# Reading side-chain swaps in a minibinder for dUTP diphosphatase

The target is dUTP diphosphatase from the Bacillus cereus group.

Target sequence: MKIDFMINMQELLDSEEFSARDITREETREYRLLNLVSCLTECMNIWGQFKYPHVEVESLNTGNATSKKFLESYIEGLGYVLSVCKDDEVEGENVNTNKAFTMTRQFFLLLQQVEKVREEKDGFTTRWLLDMYVGIGELAGYTLTEIEEAFSTYTIDKVAVLRNEG

Starting binder: MSKKEKKKKQLDSLLEALKQFVSRFMEAEDGDEADKLKKRAEKLMDIIKEIAEEAGDSEETDEKLEEYRKKMKEAKK

Predicted complex (target, then binder):
């Protein structure tokens, strides 16, 4: 998964959205981070293992995470991560995925890293967020190829809609 | 980096994405998958053409796009 390719695809989408809404990259950074948290929360709800179930079904952990609804929210969130990667001038050739042993720990590490990125505006801190965010996709059962394909499709379709409506 | 240079860098990245979609189209054995890949490549080519016109770099880009259109047409999918 090539970082520059992914960032450039998201930058194209960002340019169309900012232009369509007459807003700037600078003024939207914290809103983009909140939207990322919203996407993570939706992924967490679809994953669902943290909720008190009426029936114990612990053995189904990864099955729920592979649903189409999980992937849709996950890919939107990846867009917000990459959007902030552009802000912070994140560099590198390939994503170096970073995974905790459990989904629960990965979600907490991601939430912690989002707040650090909000405060620090640092390319290394934001690169760490990207590596952990792609990492939770692998924990959910997606390959890097599947993630890249889904993201490319998502961005192309959304840019096409925005350019046709504007 | 100038706005023109940034648009050229973006065009290069989009052309690399187009190359990947066309390659996967050429390799696809399932007709539904091939149709999806072709449609995505065509949408991307339209976007690339528009951006190239905005950047003032249409002639070289149009040659590359026509080359990809020929490849997909000759594949008979």
């Amino acid at each position: 998964m090539k970082i520059d390719f992914m960032i450039n695809m998201q930058e194209l989408l960002d340019s169309e959205e900012f232009s369509a809404r007459d807003i700037t990259r600078e003024e939207t950074r914290e809103y983009r981070l909140l939207n990322l948290v919203s996407c993570l929360t939706e992924c967490m709800n679809i994953w669902g293992q943290f909720k008190y179930p009426h029936v114990e079904v612990e053995s189904l952990n990864t099955g729920n995470a592979t649903s189409k609804k999980f992937l849709e929210s996950y890919i939107e969130g990846l867009g917000y991560v990459l959007s902030v990667c552009k802000d912070d001038e994140v560099e590198g050739e390939n994503v170096n995925t970073n995974k905790a042993f459990t989904m629960t720990r990965q979600f907490f590490l991601l939430l912690q890293q989002v707040e650090k990125v909000r405060e620090e505006k640092d390319g290394f801190t934001t690169r760490w967020l990207l590596d952990m965010y792609v990492g939770i996709g692998e924990l959910a059962g997606y390959t890097l190829t599947e993630i890249e394909e889904a993201f490319s499709t998502y961005t192309i379709d959304k840019v096409a809609v925005l350019r046709n409506e504007g | 980096m100038s706005k023109k240079e940034k648009k050229k860098k973006q065009l290069d990245s989009l052309l690399e994405a187009l190359k990947q979609f066309v390659s996967r189209f050429m390799e696809a054995e399932d007709g539904d998958e091939a149709d999806k890949l072709k449609k995505r490549a065509e949408k991307l080519m339209d976007i690339i053409k528009e951006i190239a016109e905005e950047a003032g770099d249409s002639e070289e880009t149009d040659e590359k796009l026509e080359e990809y259109r020929k490849k997909m047409k000759e594949a008979k999918k």

Nothing here is measured; every structure and outcome is a prediction.

## K4L, Q10L, R24Q and K38F

Is this mutant predicted to enhance affinity, reduce it or be neutral? It is neutral, so the starting binder remains the incumbent. On the binder's first helix, Leu10 trades Gln10's contact with target Leu12 for one with Glu11, while Gln24 loses Arg24's salt bridge to target Glu149. Binder positions 4 and 38 make no lasting contact in either form.

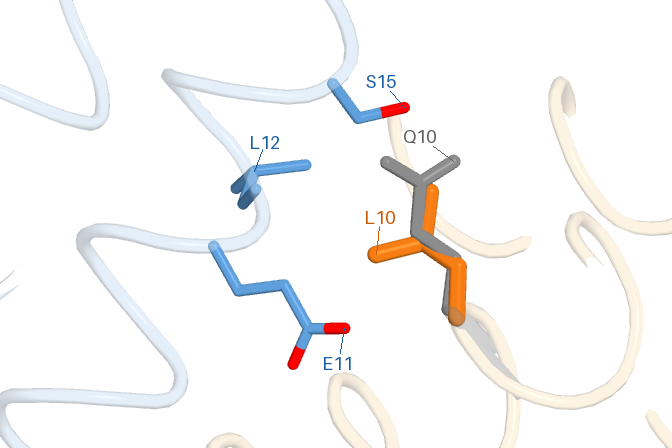
Q10L beside target Glu11, Leu12 and Ser15, with the old side chain gray, the new one orange and target residues blue. These views use one predicted model apiece and draw its polar contacts as dashes; the text follows the consensus of the predictions, so the two can differ.

## A17N

Does A17N improve predicted binding over the incumbent? Yes, greatly, and it is carried forward. Ala17, on the first helix, simply rests against target Phe5. Asn17 keeps that contact, reaches target Met9, and hydrogen-bonds to the target's Phe5 backbone and Asn8. Its small amide probably supplies polar partners that a methyl group cannot.

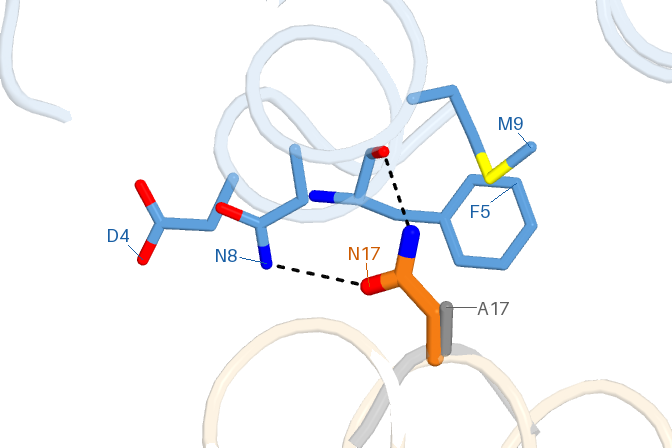
A17N with target Asp4, Phe5, Asn8 and Met9.

## Q10L, S13G, N17A and E50Q

What happens to modelled affinity with these swaps? It falls steeply. Ala17 gives up the hydrogen bonds just gained, probably a major cost. Gly13 nearly loses Ser13's contact with target Asn8, and Gln50 replaces a salt bridge to target Arg163 with a hydrogen bond. Leu10's closer contact with target Leu12 does not rescue the mutant.

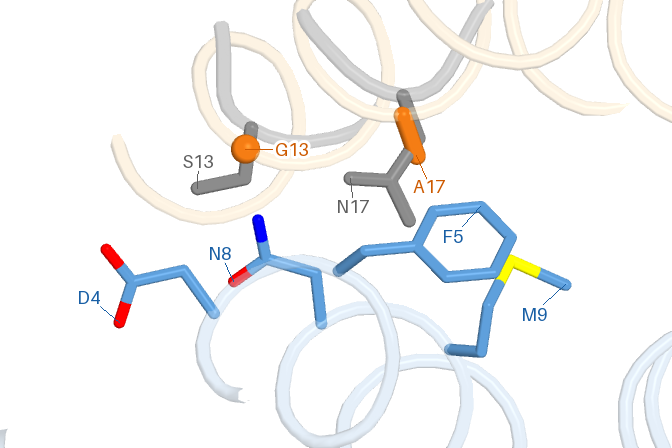
N17A and S13G with target Asp4, Phe5, Asn8 and Met9.

## Q20T

Does Q20T confer better predicted recognition? No, recognition is essentially unaffected, and the incumbent stays. Both side chains lie against target Phe5, suggesting that this contact does not need glutamine's length.

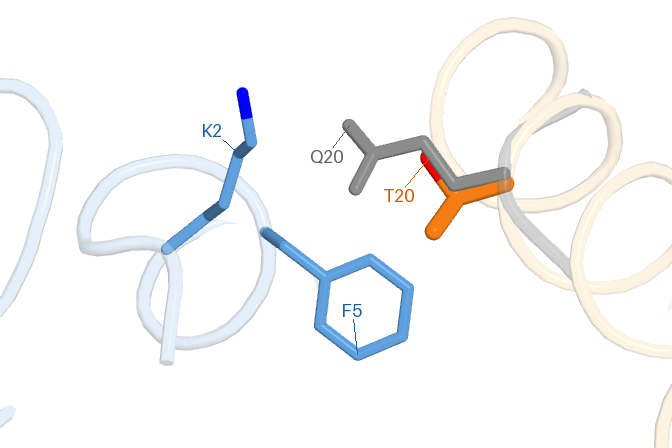
Q20T near target Lys2 and Phe5.

## Q10R, R24I, L44H and E50Q

How does this mutant compare with the incumbent in expected affinity? It falls far short. No reliable bound arrangement emerges, so its contacts cannot be read. The swaps remove the charges that paired binder Arg24 with target Glu148 and binder Glu50 with target Arg163, but no single swap can be blamed.

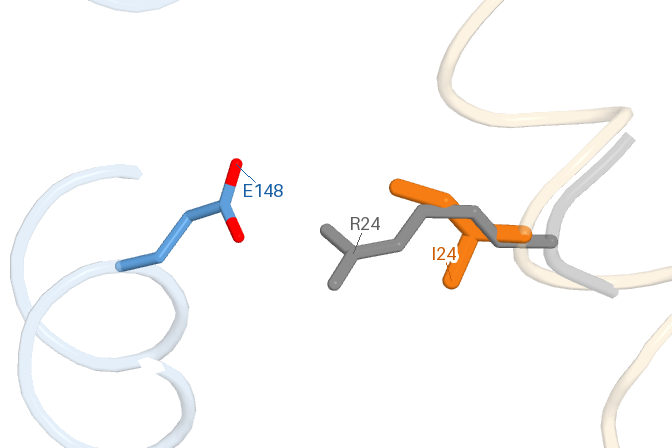
R24I overlaid on the earlier design's pose, near target Glu148.

## Q10L and F21M

Does this pair impair predicted binding? No, it improves binding, and the mutant becomes the incumbent. Gln10 only grazed the target, whereas Leu10 settles against target Glu11 and Leu12. Met21 keeps Phe21's contact with target Phe5 but lets go of Ser152 and Ile156. Leucine's nonpolar surface may help, although it brought no net gain in earlier combinations and neither swap is tested alone.

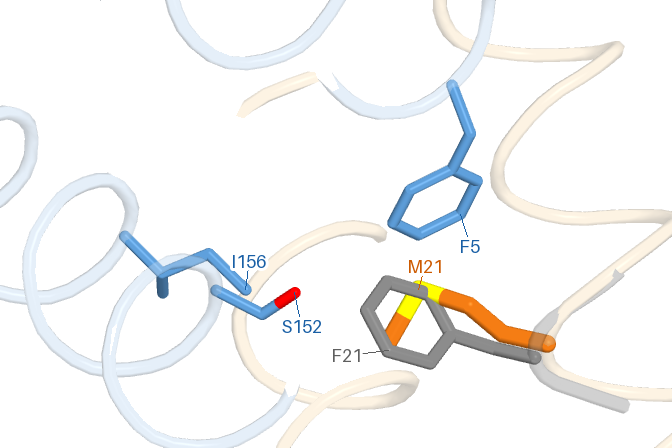
F21M with target Phe5, Ser152 and Ile156.

## R24K and E50P

Do these swaps raise predicted affinity, lower it or leave it level? They lower it sharply. Lys24 pairs with target Glu149 instead of Glu148, and Pro50 loses the salt bridge to target Arg163. The binder shifts, pulling its Leu10 off target Glu11 and Leu12. Proline may also distort the second helix.

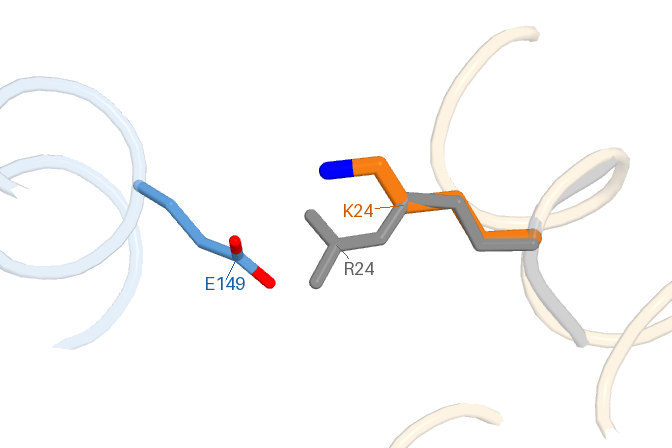
R24K beside target Glu149.

## K77G

Does K77G bind better than the incumbent in the prediction? No, it is on a par and is not kept. This position ends the binder's chain, and neither lysine nor glycine holds any contact with the target there.

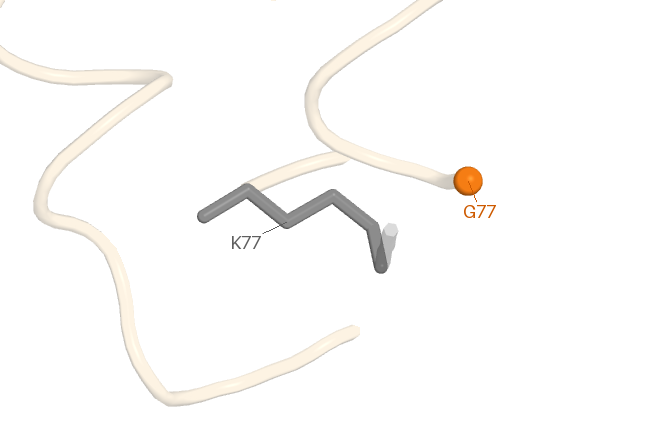
K77G, with no target residue close enough to be drawn.

## L10F and I51L

What becomes of computed affinity with this pair? It holds steady, leaving the incumbent in place. Phe10 meets target Glu11 and Leu12 just as leucine does, and binder position 51 still only skims the target. The extra aromatic bulk appears to add little.

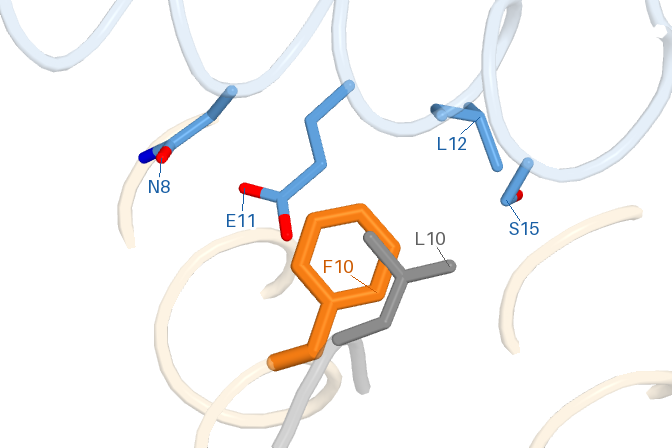
L10F with target Asn8, Glu11, Leu12 and Ser15.

## N17L

Is N17L expected to improve recognition? No, recognition worsens greatly. Leucine resembles asparagine in size and touches target Phe5 and Met9, but it cannot make the side-chain hydrogen bonds to the target's Phe5 backbone and Asn8. This lone swap suggests that filling the space is not enough.

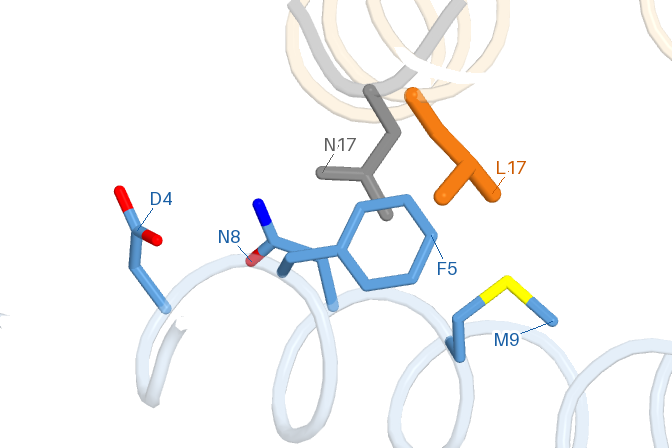
N17L with target Asp4, Phe5, Asn8 and Met9.

## N17G and I47F

Where does this mutant stand against the incumbent in predicted affinity? It lies far below. Gly17 loses all of asparagine's contacts. On the second helix, Phe47 keeps Ile47's contacts with target Leu12, Ile156 and Val159 and adds Met9, but the binder shifts. Losing Asn17 could explain the drop, so phenylalanine's own effect remains unknown.

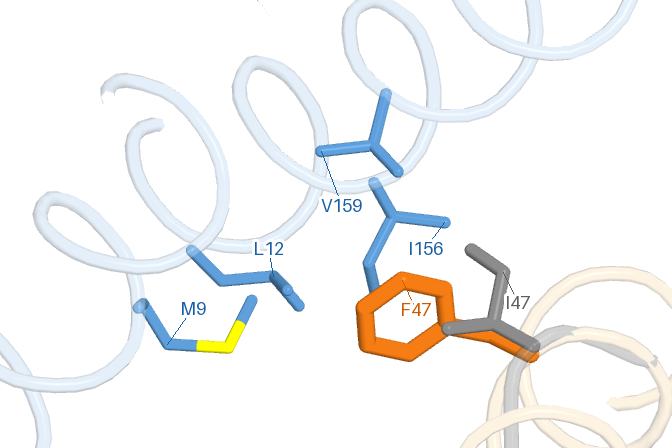
I47F among target Met9, Leu12, Ile156 and Val159.

## R24W, E33Y, K36R and D46P

Do these swaps harm modelled binding? No, they improve it, and all pass into the new incumbent. Trp24 trades a salt bridge with target Glu148 for contact with Lys2 and Phe5. Two previously idle positions on the second helix join in: Tyr33 lies against target Thr145 and Glu149, and Arg36 forms a salt bridge with that glutamate. Pro46, like the aspartate before it, stays clear of the target. The broader interface plausibly explains the gain, though no swap earns individual credit.

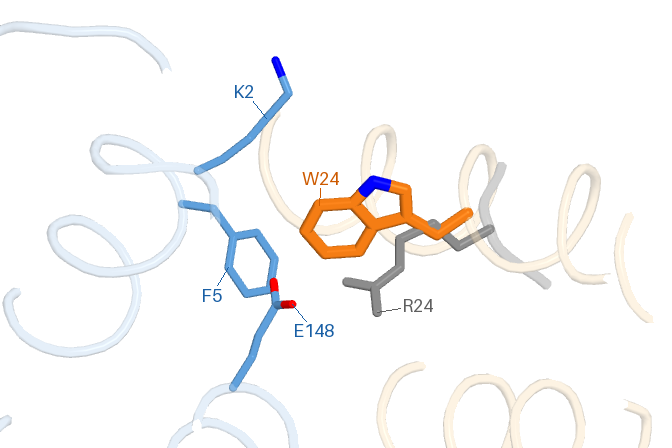
R24W with target Lys2, Phe5 and Glu148.

## I47P

Is I47P predicted to be enhancing, reducing or neutral for affinity? It is strongly reducing. Ile47 touches target Leu12, Val159 and Ala160; proline keeps only Val159 of these and meets Arg163. Lost hydrophobic contact is a likely cause, perhaps compounded by helix strain from a proline directly after binder Pro46.

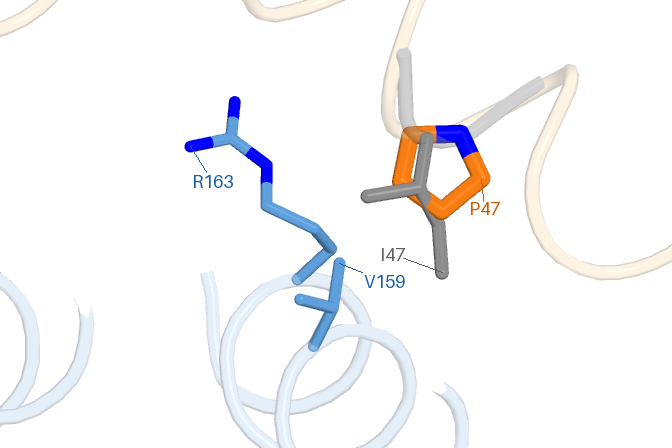
I47P near target Val159 and Arg163.

## L14G, N17R, W24Y and E54K

Has predicted binding improved in this mutant? No, it has declined severely, and the binder finds no dependable placement. The swaps remove Leu14's side chain from target Leu12, replace Asn17's compact amide with a long cation, and shrink the ring at 24. They also reverse the charge that paired binder Glu54 with target Arg163. Their separate costs cannot be told apart.

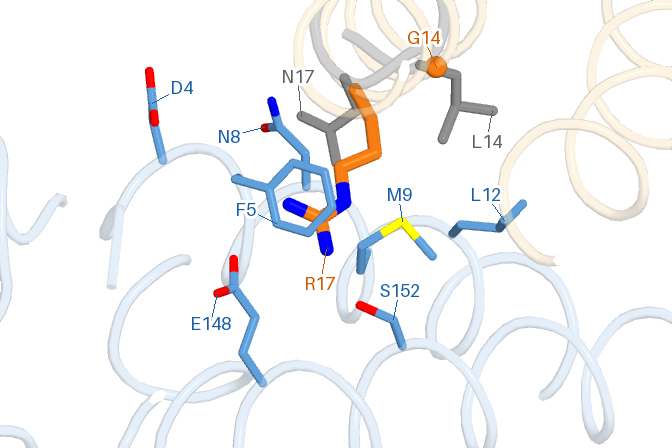
N17R and L14G overlaid on the earlier design's pose, near target residues including Phe5, Asn8, Met9 and Leu12.

## L14H and N17I

How does expected affinity respond to this pair? It drops a long way. His14 still meets target Leu12, and Ile17 touches target Phe5, Asn8, Met9 and Leu12 without hydrogen-bonding. As with leucine at 17, nonpolar contact seems a poor substitute for the amide, though histidine may share the blame.

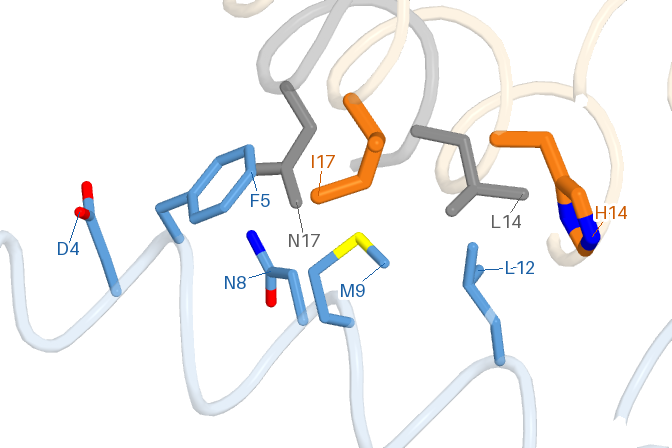
N17I and L14H with target Asp4, Phe5, Asn8, Met9 and Leu12.

## N17D and E54L

Does this pair sharpen predicted recognition? No, recognition is much worse. The binder docks differently, with Asp17 leaving target Phe5 and Asn8 to pair with Arg163. Leu54 loses its predecessor's salt bridge to that arginine and only brushes target Ile156. Aspartate has asparagine's shape but is charged and lacks its hydrogen-bond donor, which may be why the original arrangement is lost.

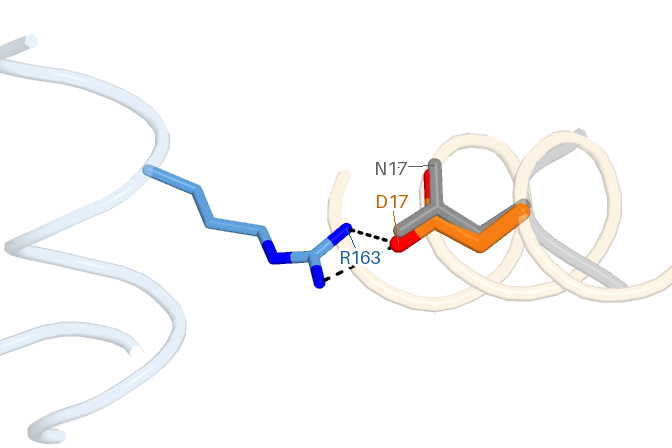
N17D beside target Arg163.

## N17M and I47S

How does this mutant's computed affinity compare with the incumbent's? It is far lower, with no trustworthy docking to inspect. Methionine lacks Asn17's amide, while serine is small and polar where Ile47 met a hydrophobic patch on the target. Either change could be costly.

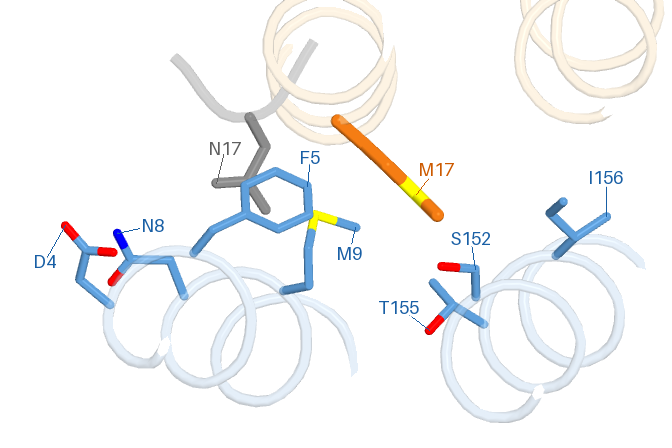
N17M with target residues including Phe5, Asn8, Met9 and Ile156.

## E50D

Does E50D weaken predicted binding? No, binding is left about the same, and the incumbent stays. Aspartate keeps the salt bridge to target Arg163, so the shorter acid appears to serve equally well.

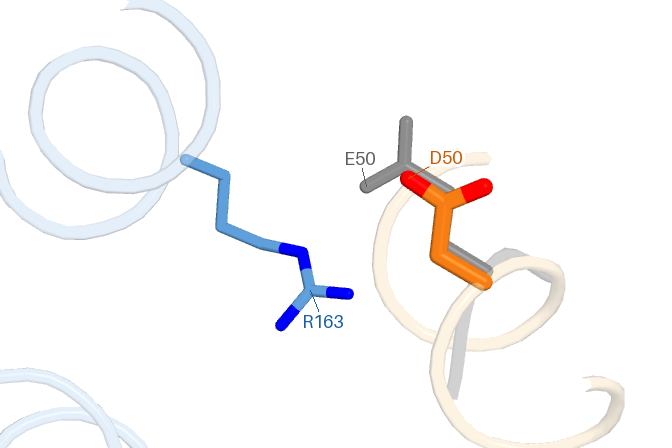
E50D beside target Arg163.

## What the target wants from a binder

The best design carries Q10L, A17N, F21M, R24W, E33Y, K36R and D46P. It has a confidently modelled interface and is predicted to bind far better than the starting binder.

Final binder: MSKKEKKKKLLDSLLENLKQMVSWFMEAEDGDYADRLKKRAEKLMPIIKEIAEEAGDSEETDEKLEEYRKKMKEAKK

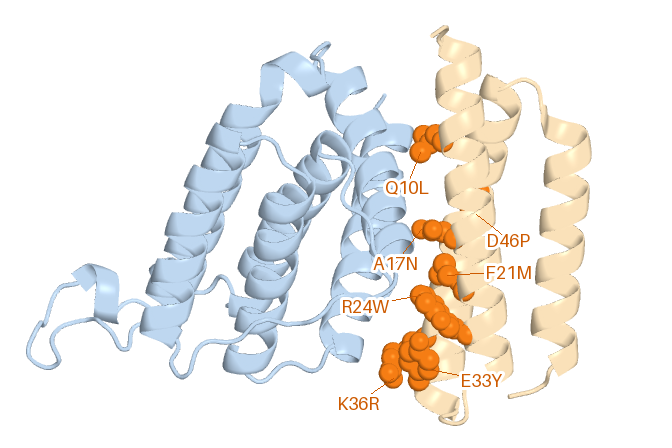
The final complex, with the target pale blue, the binder pale orange and side chains that differ from the start as orange spheres.

Above all, the predictions favor asparagine at binder position 17, hydrogen-bonded to the target's Phe5 backbone and Asn8. Every mutant that replaces it fares far worse, although only alanine and leucine are compared with it in isolation.

Around that anchor, they favor hydrophobic side chains: binder Leu10, Leu14 and Ile47 at target Leu12, with Ile47 also reaching Val159 and Ala160, and binder Met21 and Trp24 at target Phe5. Of these, Ile47 has the most direct support. Binder Tyr33 and Arg36 extend the interface to target Thr145 and Glu149, but are supported only as part of a group.

The favored design also matches charges, with binder Arg36 and Arg40 facing target Glu149, Lys43 facing target Asp157, and acids at 50 and 54 facing target Arg163. Either acid suits position 50, while mutants that remove one of those two negative charges all fare badly, always alongside other swaps.

The predictions argue against losing the amide at 17 or placing proline at the contacting positions 47 and, less certainly, 50. Proline is tolerated at 46, which makes no contact, and the swaps tried at 20, 51 and 77 offer no evident gain.